Engineer: The surface our minibinder covers is a patch of loops, with some helix and strand, on a histidine triad (HIT) protein from Xanthomonadaceae.

The target: MSETDDTIFGRIIRRELPADIVYEDDELIAFRDIAPQAPVHVLFVPKVRVPTLDDLTPEQAPIIGRLALAAANYAREQGFARDGYRIVMNCNDNGGQTVFQIHLHLLAGAPLGGFGEGR

The starting binder, 94 residues long: FSADDREEMGYLIRFAQEQVERALEENPGLDPEAPLPEEAERAAEQMEAALERADFDASNRLFASVLARNPGINRAAFSQRLFRVYRRVLERNQ

Folding the sequences together gives this model.
């Protein structure tokens, strides 16, 4: 389907859109969010095409660990791991997902608000 | 412009804005209005022309080329120049 074939994240991976890329390997890419919600706001995106967390298969599950580890390594390398950070994955509308390729948000650099505050 | 073209222009505008802000956070002494190398100014003009015909790939390749050839470029100034290009193209083609 055409909407599952191309997203802005897919275009960033293919270098068809510019992005502030902070990490990349064979399995994932990380870049700064263009509308940051915290002093540090980095998106970690797998290169495998998976639209939502609800679409993830057991065979694909290890990529979630790779995203989380990449975020933790980034926090350590940048020097804010001990101060603290939050990682978030949103799924579908009520979870706040707006780009339909799974991605992990890394938020840091200031105290973060509580969970579920949009009740 | 198609709906997808407008969405891409919106992305490029936000990207350029964030890049100016990031560059100034990292080096507050940068002047976003400082002159750019002639090569970067010509590239910005060529990027504008490409975007007017909705050739985003050509424009994005020019962007990458300027950065590769000018690693010490004033990022606040270059991003500010691109912000103006992107905004102007979107405004003309709404």
């Amino acid at each position: 389907m055409s909407e599952t074939d191309d997203t802005i994240f897919g275009r960033i991976i293919r270098r068809e859109l510019p992005a502030d890329i902070v990490y990349e390997d064979d399995e994932l890419i990380a870049f700064r969010d263009i509308a940051p919600q915290a002093p540090v706001h980095v998106l970690f995106v797998p290169k495998v095409r998976v639209p939502t967390l609800d679409d993830l298969t057991p065979e694909q599950a290890p990529i979630i660990g790779r995203l989380a580890l990449a975020a933790a390594n980034y926090a350590r390398e940048q020097g804010f791991a001990r101060d603290g950070y939050r990682i978030v994955m949103n799924c579908n509308d009520n979870g706040g997902q707006t780009v339909f390729q799974i991605h992990l948000h890394l938020l840091a650099g200031a105290p973060l608000g509580g969970f579920g505050e949009g009740r | 412009f198609s709906a997808d073209d407008r969405e891409e222009m919106g992305y490029l505008i936000r990207f350029a804005q964030e890049q100016v802000e990031r560059a100034l956070e990292e080096n507050p002494g940068l002047d976003p209005e400082a002159p750019l190398p002639e090569e970067a100014e010509r590239a910005a003009e060529q990027m504008e022309a490409a975007l007017e015909r909705a050739d985003f790939d050509a424009s994005n390749r020019l962007f990458a080329s300027v950065l590769a050839r000018n690693p010490g470029i004033n990022r606040a100034a270059f991003s500010q120049r691109l912000f103006r290009v992107y905004r102007r193209v979107l405004e003309r083609n709404q």

Analyst: All structures and binding effects here are computed rather than measured. Each candidate is built from the working design, the best so far, and replaces it only by ranking higher.

Engineer: How would F56E change the binder's engagement with the target?

Analyst: It greatly weakens predicted engagement. F56, on helix 3, only grazes the target's R11, yet with glutamate there is no reliable bound pose. That faint contact doesn't explain the loss.

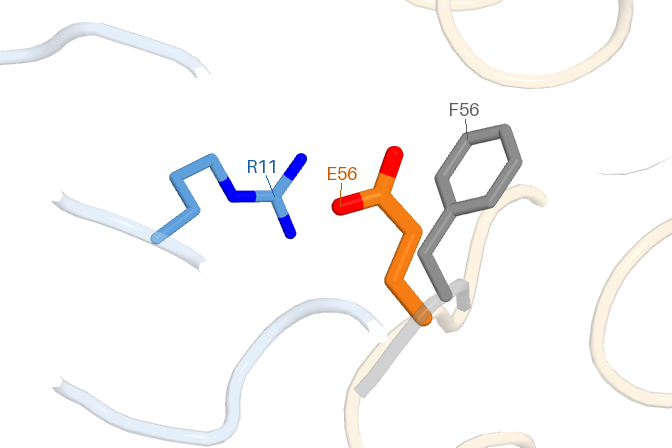
F56E overlaid on the earlier pose near target R11, with the old side chain gray, the new orange and the target blue. Dashes in these pictures mark polar contacts in a single prediction; the description keeps to bonds found in a majority of the models.

Engineer: Is E18W+F56W bad news for binding?

Analyst: No, predicted binding rises, and this becomes the working design. On helix 1, position 18 trades the target's P36 for D20, R32 and I34, while binder W56 rests against target E16. The broad rings may cover more surface, but neither can be credited alone.

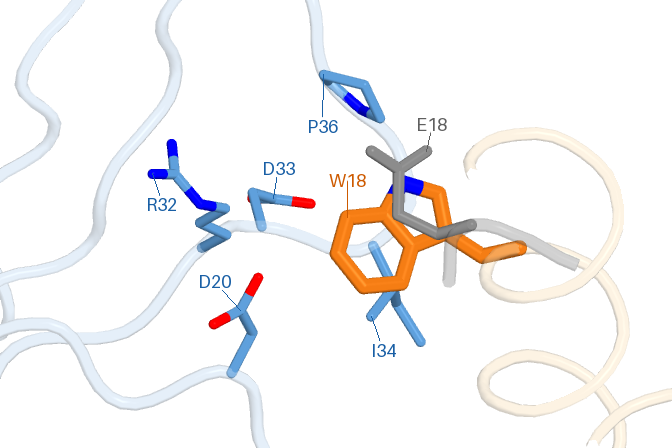
E18W with target D20, R32, I34 and P36.

Engineer: Would swapping the working design for E8M+Y11D improve our hit?

Analyst: No, it's a large predicted setback, with no convincing placement. In helix 1, E8 otherwise forms a salt bridge with target R11, and Y11 lies against target I8, L17, P18 and I34. Aspartate plausibly suits that nonpolar patch poorly, though the changes are confounded.

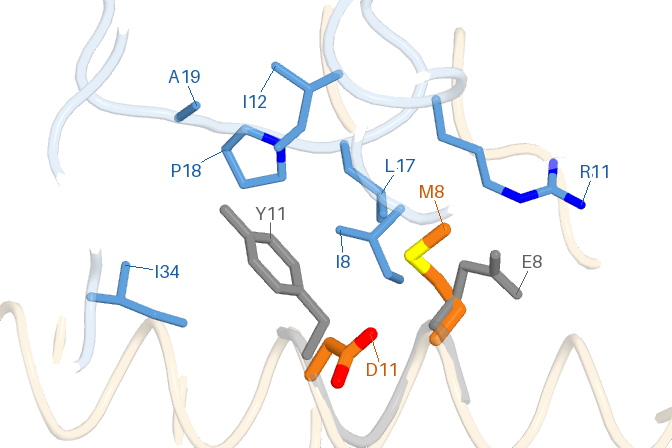
E8M+Y11D overlaid on the earlier pose, with target I8, R11, L17, P18 and I34.

Engineer: What happens when the binder carries F15I?

Analyst: Predicted binding deteriorates sharply. F15, on helix 1, covers the target's P18, A19 and I34, whereas isoleucine leaves the pose uncertain. A shorter, branched side chain probably cannot replace the flat ring.

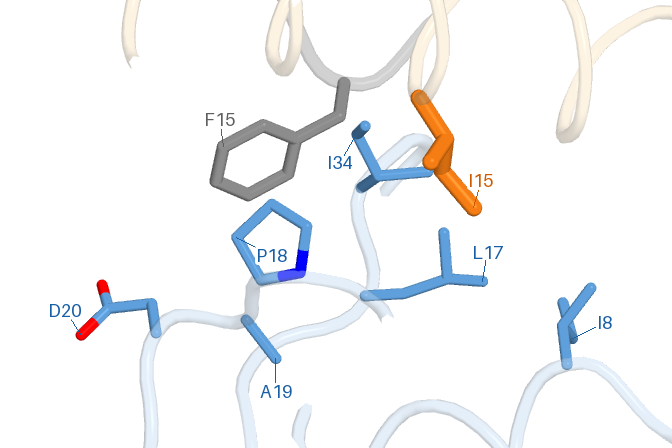
F15I with target P18, A19 and I34.

Engineer: How would W18E+W56R alter engagement?

Analyst: It weakens modelled engagement. Position 18 keeps target I34 but exchanges D20 and R32 for P36, and binder R56 only brushes target E16. Losing either ring could be responsible.

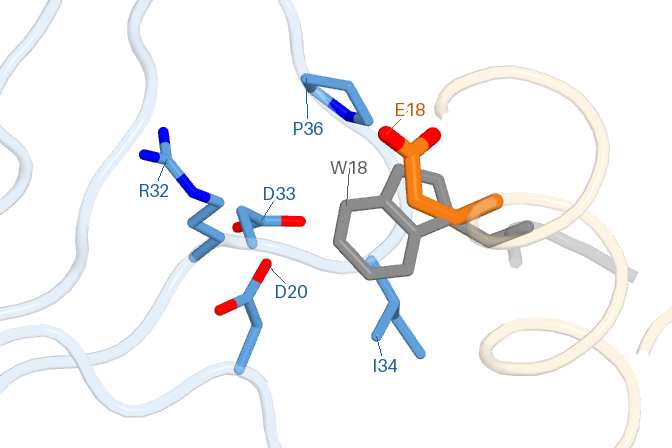
W18E with target D20, R32, I34 and P36.

Engineer: Frankly, is F63L bad news?

Analyst: Yes, predicted binding suffers. Both side chains reach the target's P18 from helix 3, but with leucine the binder's N60 loses its own contact with that proline. The ring may seat this region better.

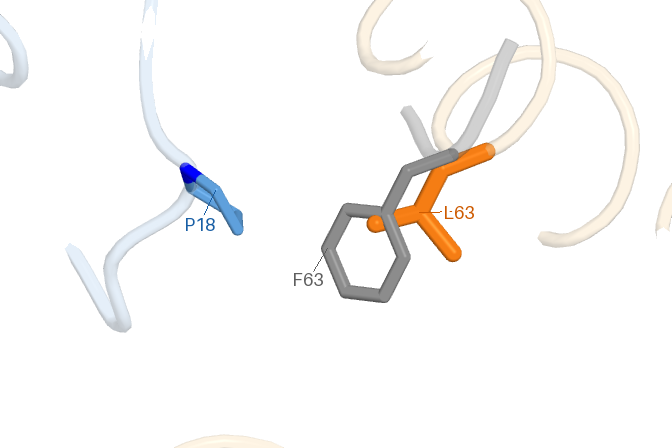
F63L beside target P18.

Engineer: Would switching to F15W+Q19K be an improvement?

Analyst: No, a major predicted setback, without a dependable pose. Binder Q19, on helix 1, has no steady target contact, so suspicion falls on tryptophan crowding the target's P18, A19 and I34. Lysine could contribute too.

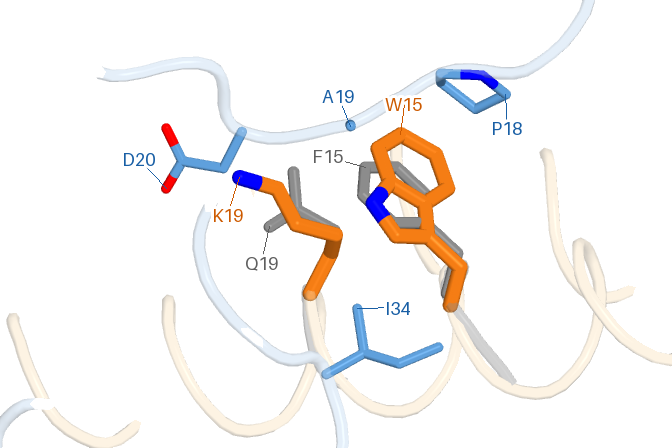
F15W+Q19K overlaid on the earlier pose, with target P18, A19 and I34.

Engineer: What happens to binding with N60L?

Analyst: It is expected to deteriorate badly. From helix 3, leucine still meets target E16, L17 and P18, but cannot make asparagine's hydrogen bond to the backbone of target R15. Binder F63 also loses target P18, suggesting that the bond helps position the helix.

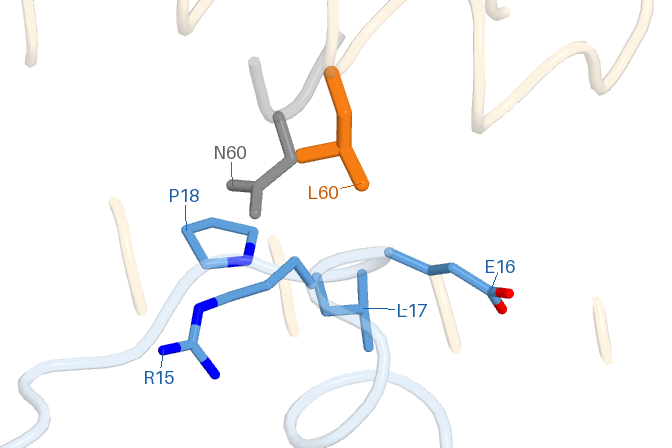
N60L with target R15, E16, L17 and P18.

Engineer: How would Y11M affect engagement?

Analyst: It severely weakens predicted engagement, leaving no trustworthy pose. Tyrosine combines nonpolar packing with a hydrogen bond to the backbone of target P18. Methionine lacks both ring and hydroxyl, so being hydrophobic seems insufficient.

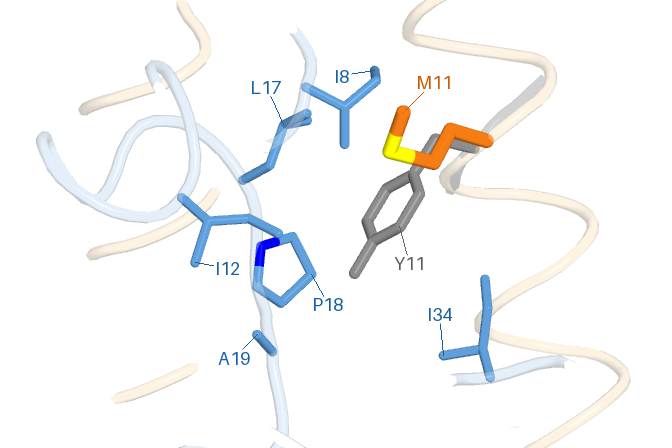
Y11M overlaid on the earlier pose, with target I8, L17, P18 and I34.

Engineer: Does D57A spell trouble for binding?

Analyst: No, predicted binding rises substantially, and the working design takes on A57. Either residue on helix 3 merely skims the target's R15 and E16, so contacts don't explain the gain. Removing a negative charge near E16 may relieve repulsion.

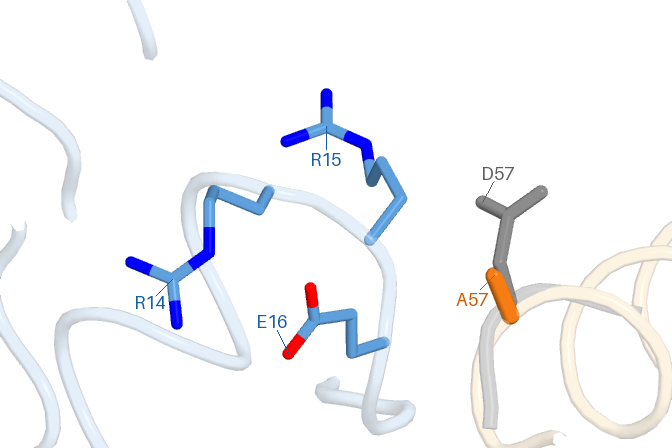
D57A with target R14, R15 and E16.

Engineer: Would trading the working design for its W18E variant help?

Analyst: No, the prediction is a lateral move, so W18 stays. Glutamate keeps target I34 but loses D20 and R32, while the binder's R14 and R22 pick up I34 and R32, perhaps compensating. This hints that position 56 matters more in the earlier pairs, although those lack A57.

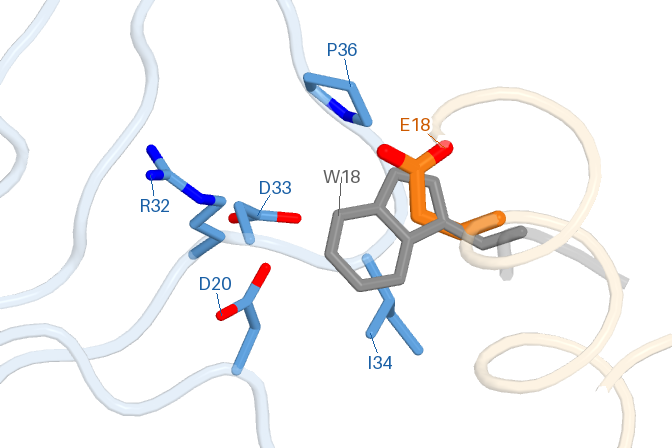
W18E beside target D20, R32 and I34.

Engineer: What becomes of binding when the binder carries E8V?

Analyst: Predicted binding improves, and V8 joins the working design. Valine gives up the salt bridge to target R11, still leans against that residue and adds L17, although binder Y11 loses its packing against target P18. Nonpolar contact here may be worth more than the charge pair.

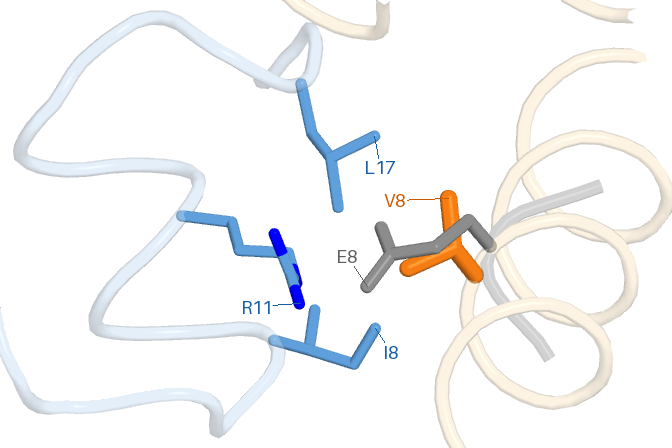
E8V with target I8, R11 and L17.

Engineer: How would R14K change engagement?

Analyst: It leaves computed engagement about the same, so arginine stays. Both positive side chains hardly reach the target's I34 from helix 1, which suggests a peripheral position.

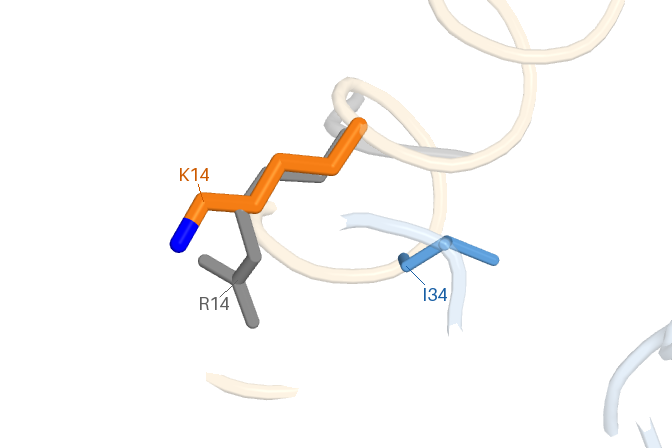
R14K beside target I34.

Engineer: Is V8M bad news for binding?

Analyst: No, the prediction is roughly neutral, and valine remains. Methionine meets the same target residues, R11 and L17. Binder Y11 regains target P18 while binder F15 loses target I34, possibly an even trade.

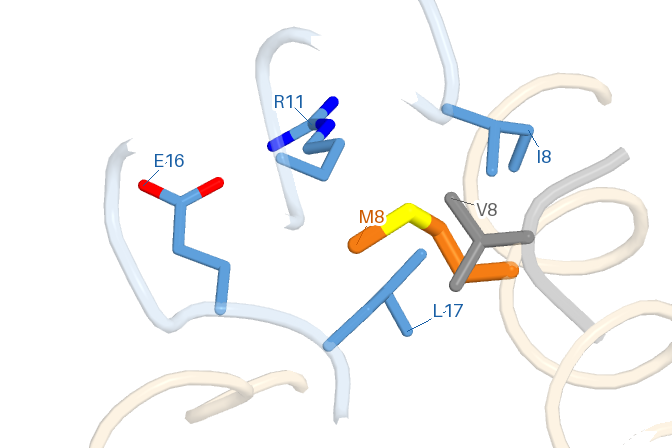
V8M with target I8, R11, E16 and L17.

Engineer: Would moving to Y11K improve our hit?

Analyst: No, it's a steep predicted setback. Tyrosine now contacts the target's I8, I12, L17 and I34 and hydrogen-bonds to the P18 backbone. Lysine retains only I8, probably because a flexible, charged chain fits this nonpolar patch poorly.

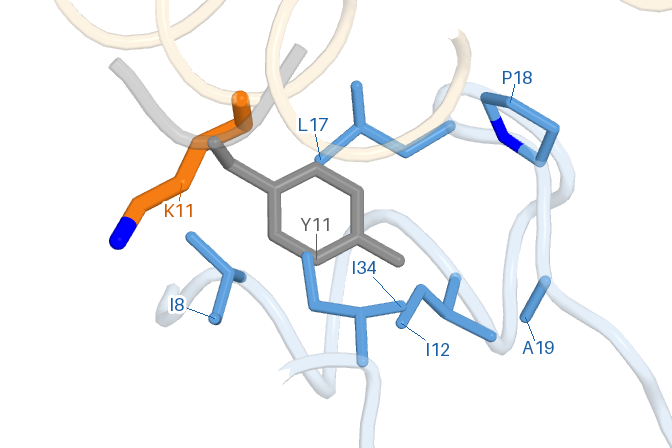
Y11K with target I8, I12, L17, P18 and I34.

Engineer: What happens with R14W+W18D?

Analyst: Binding is expected to stay about level, so neither change is kept. Binder W14 settles against target I34, and binder D18 keeps I34, loses target D20 and forms a salt bridge with target R32. The new contacts may offset the lost ring, but their separate effects are unknown.

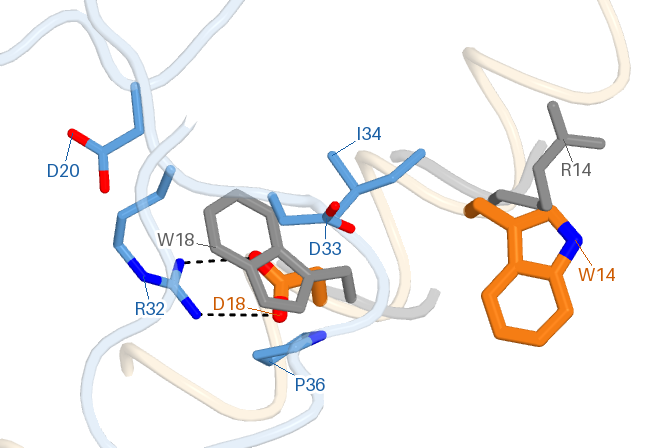
R14W+W18D with target D20, R32 and I34.

Engineer: Which design ranks highest overall?

Analyst: The one carrying E8V+E18W+F56W+D57A. Its predicted binding is far better than the start's, with a confidently modelled interface.

Its sequence: FSADDREVMGYLIRFAQWQVERALEENPGLDPEAPLPEEAERAAEQMEAALERADWAASNRLFASVLARNPGINRAAFSQRLFRVYRRVLERNQ

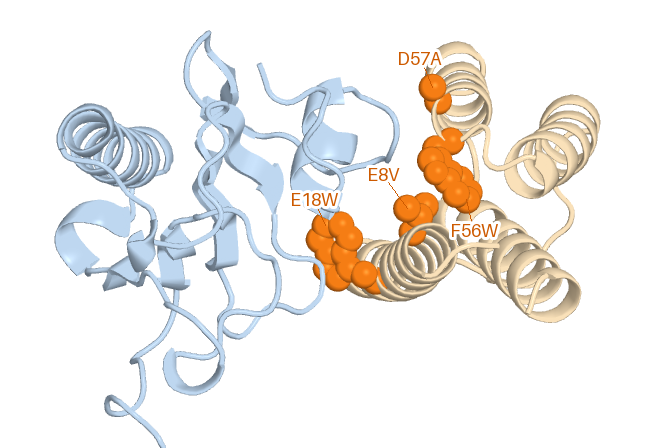
The final complex, target pale blue and binder pale orange, with side chains that differ from the start as orange spheres.

Engineer: So what does this target want from a binder?

Analyst: The predictions favor aromatic side chains around the target's P18. On the binder, that means tyrosine at 11 for packing and a backbone hydrogen bond, and phenylalanine at 15 and 63. Asparagine at 60 adds hydrogen bonding to the backbone of the same target loop.

Around that core, they favor nonpolar valine or methionine at 8, alanine over aspartate at 57 and, less certainly, tryptophan at 56. Binder positions 14 and 18 look more tolerant. They argue against charge or methionine at 11, aliphatic replacements at 15 and 63, leucine at 60, and acidic side chains at 56 or 57, near the target's E16.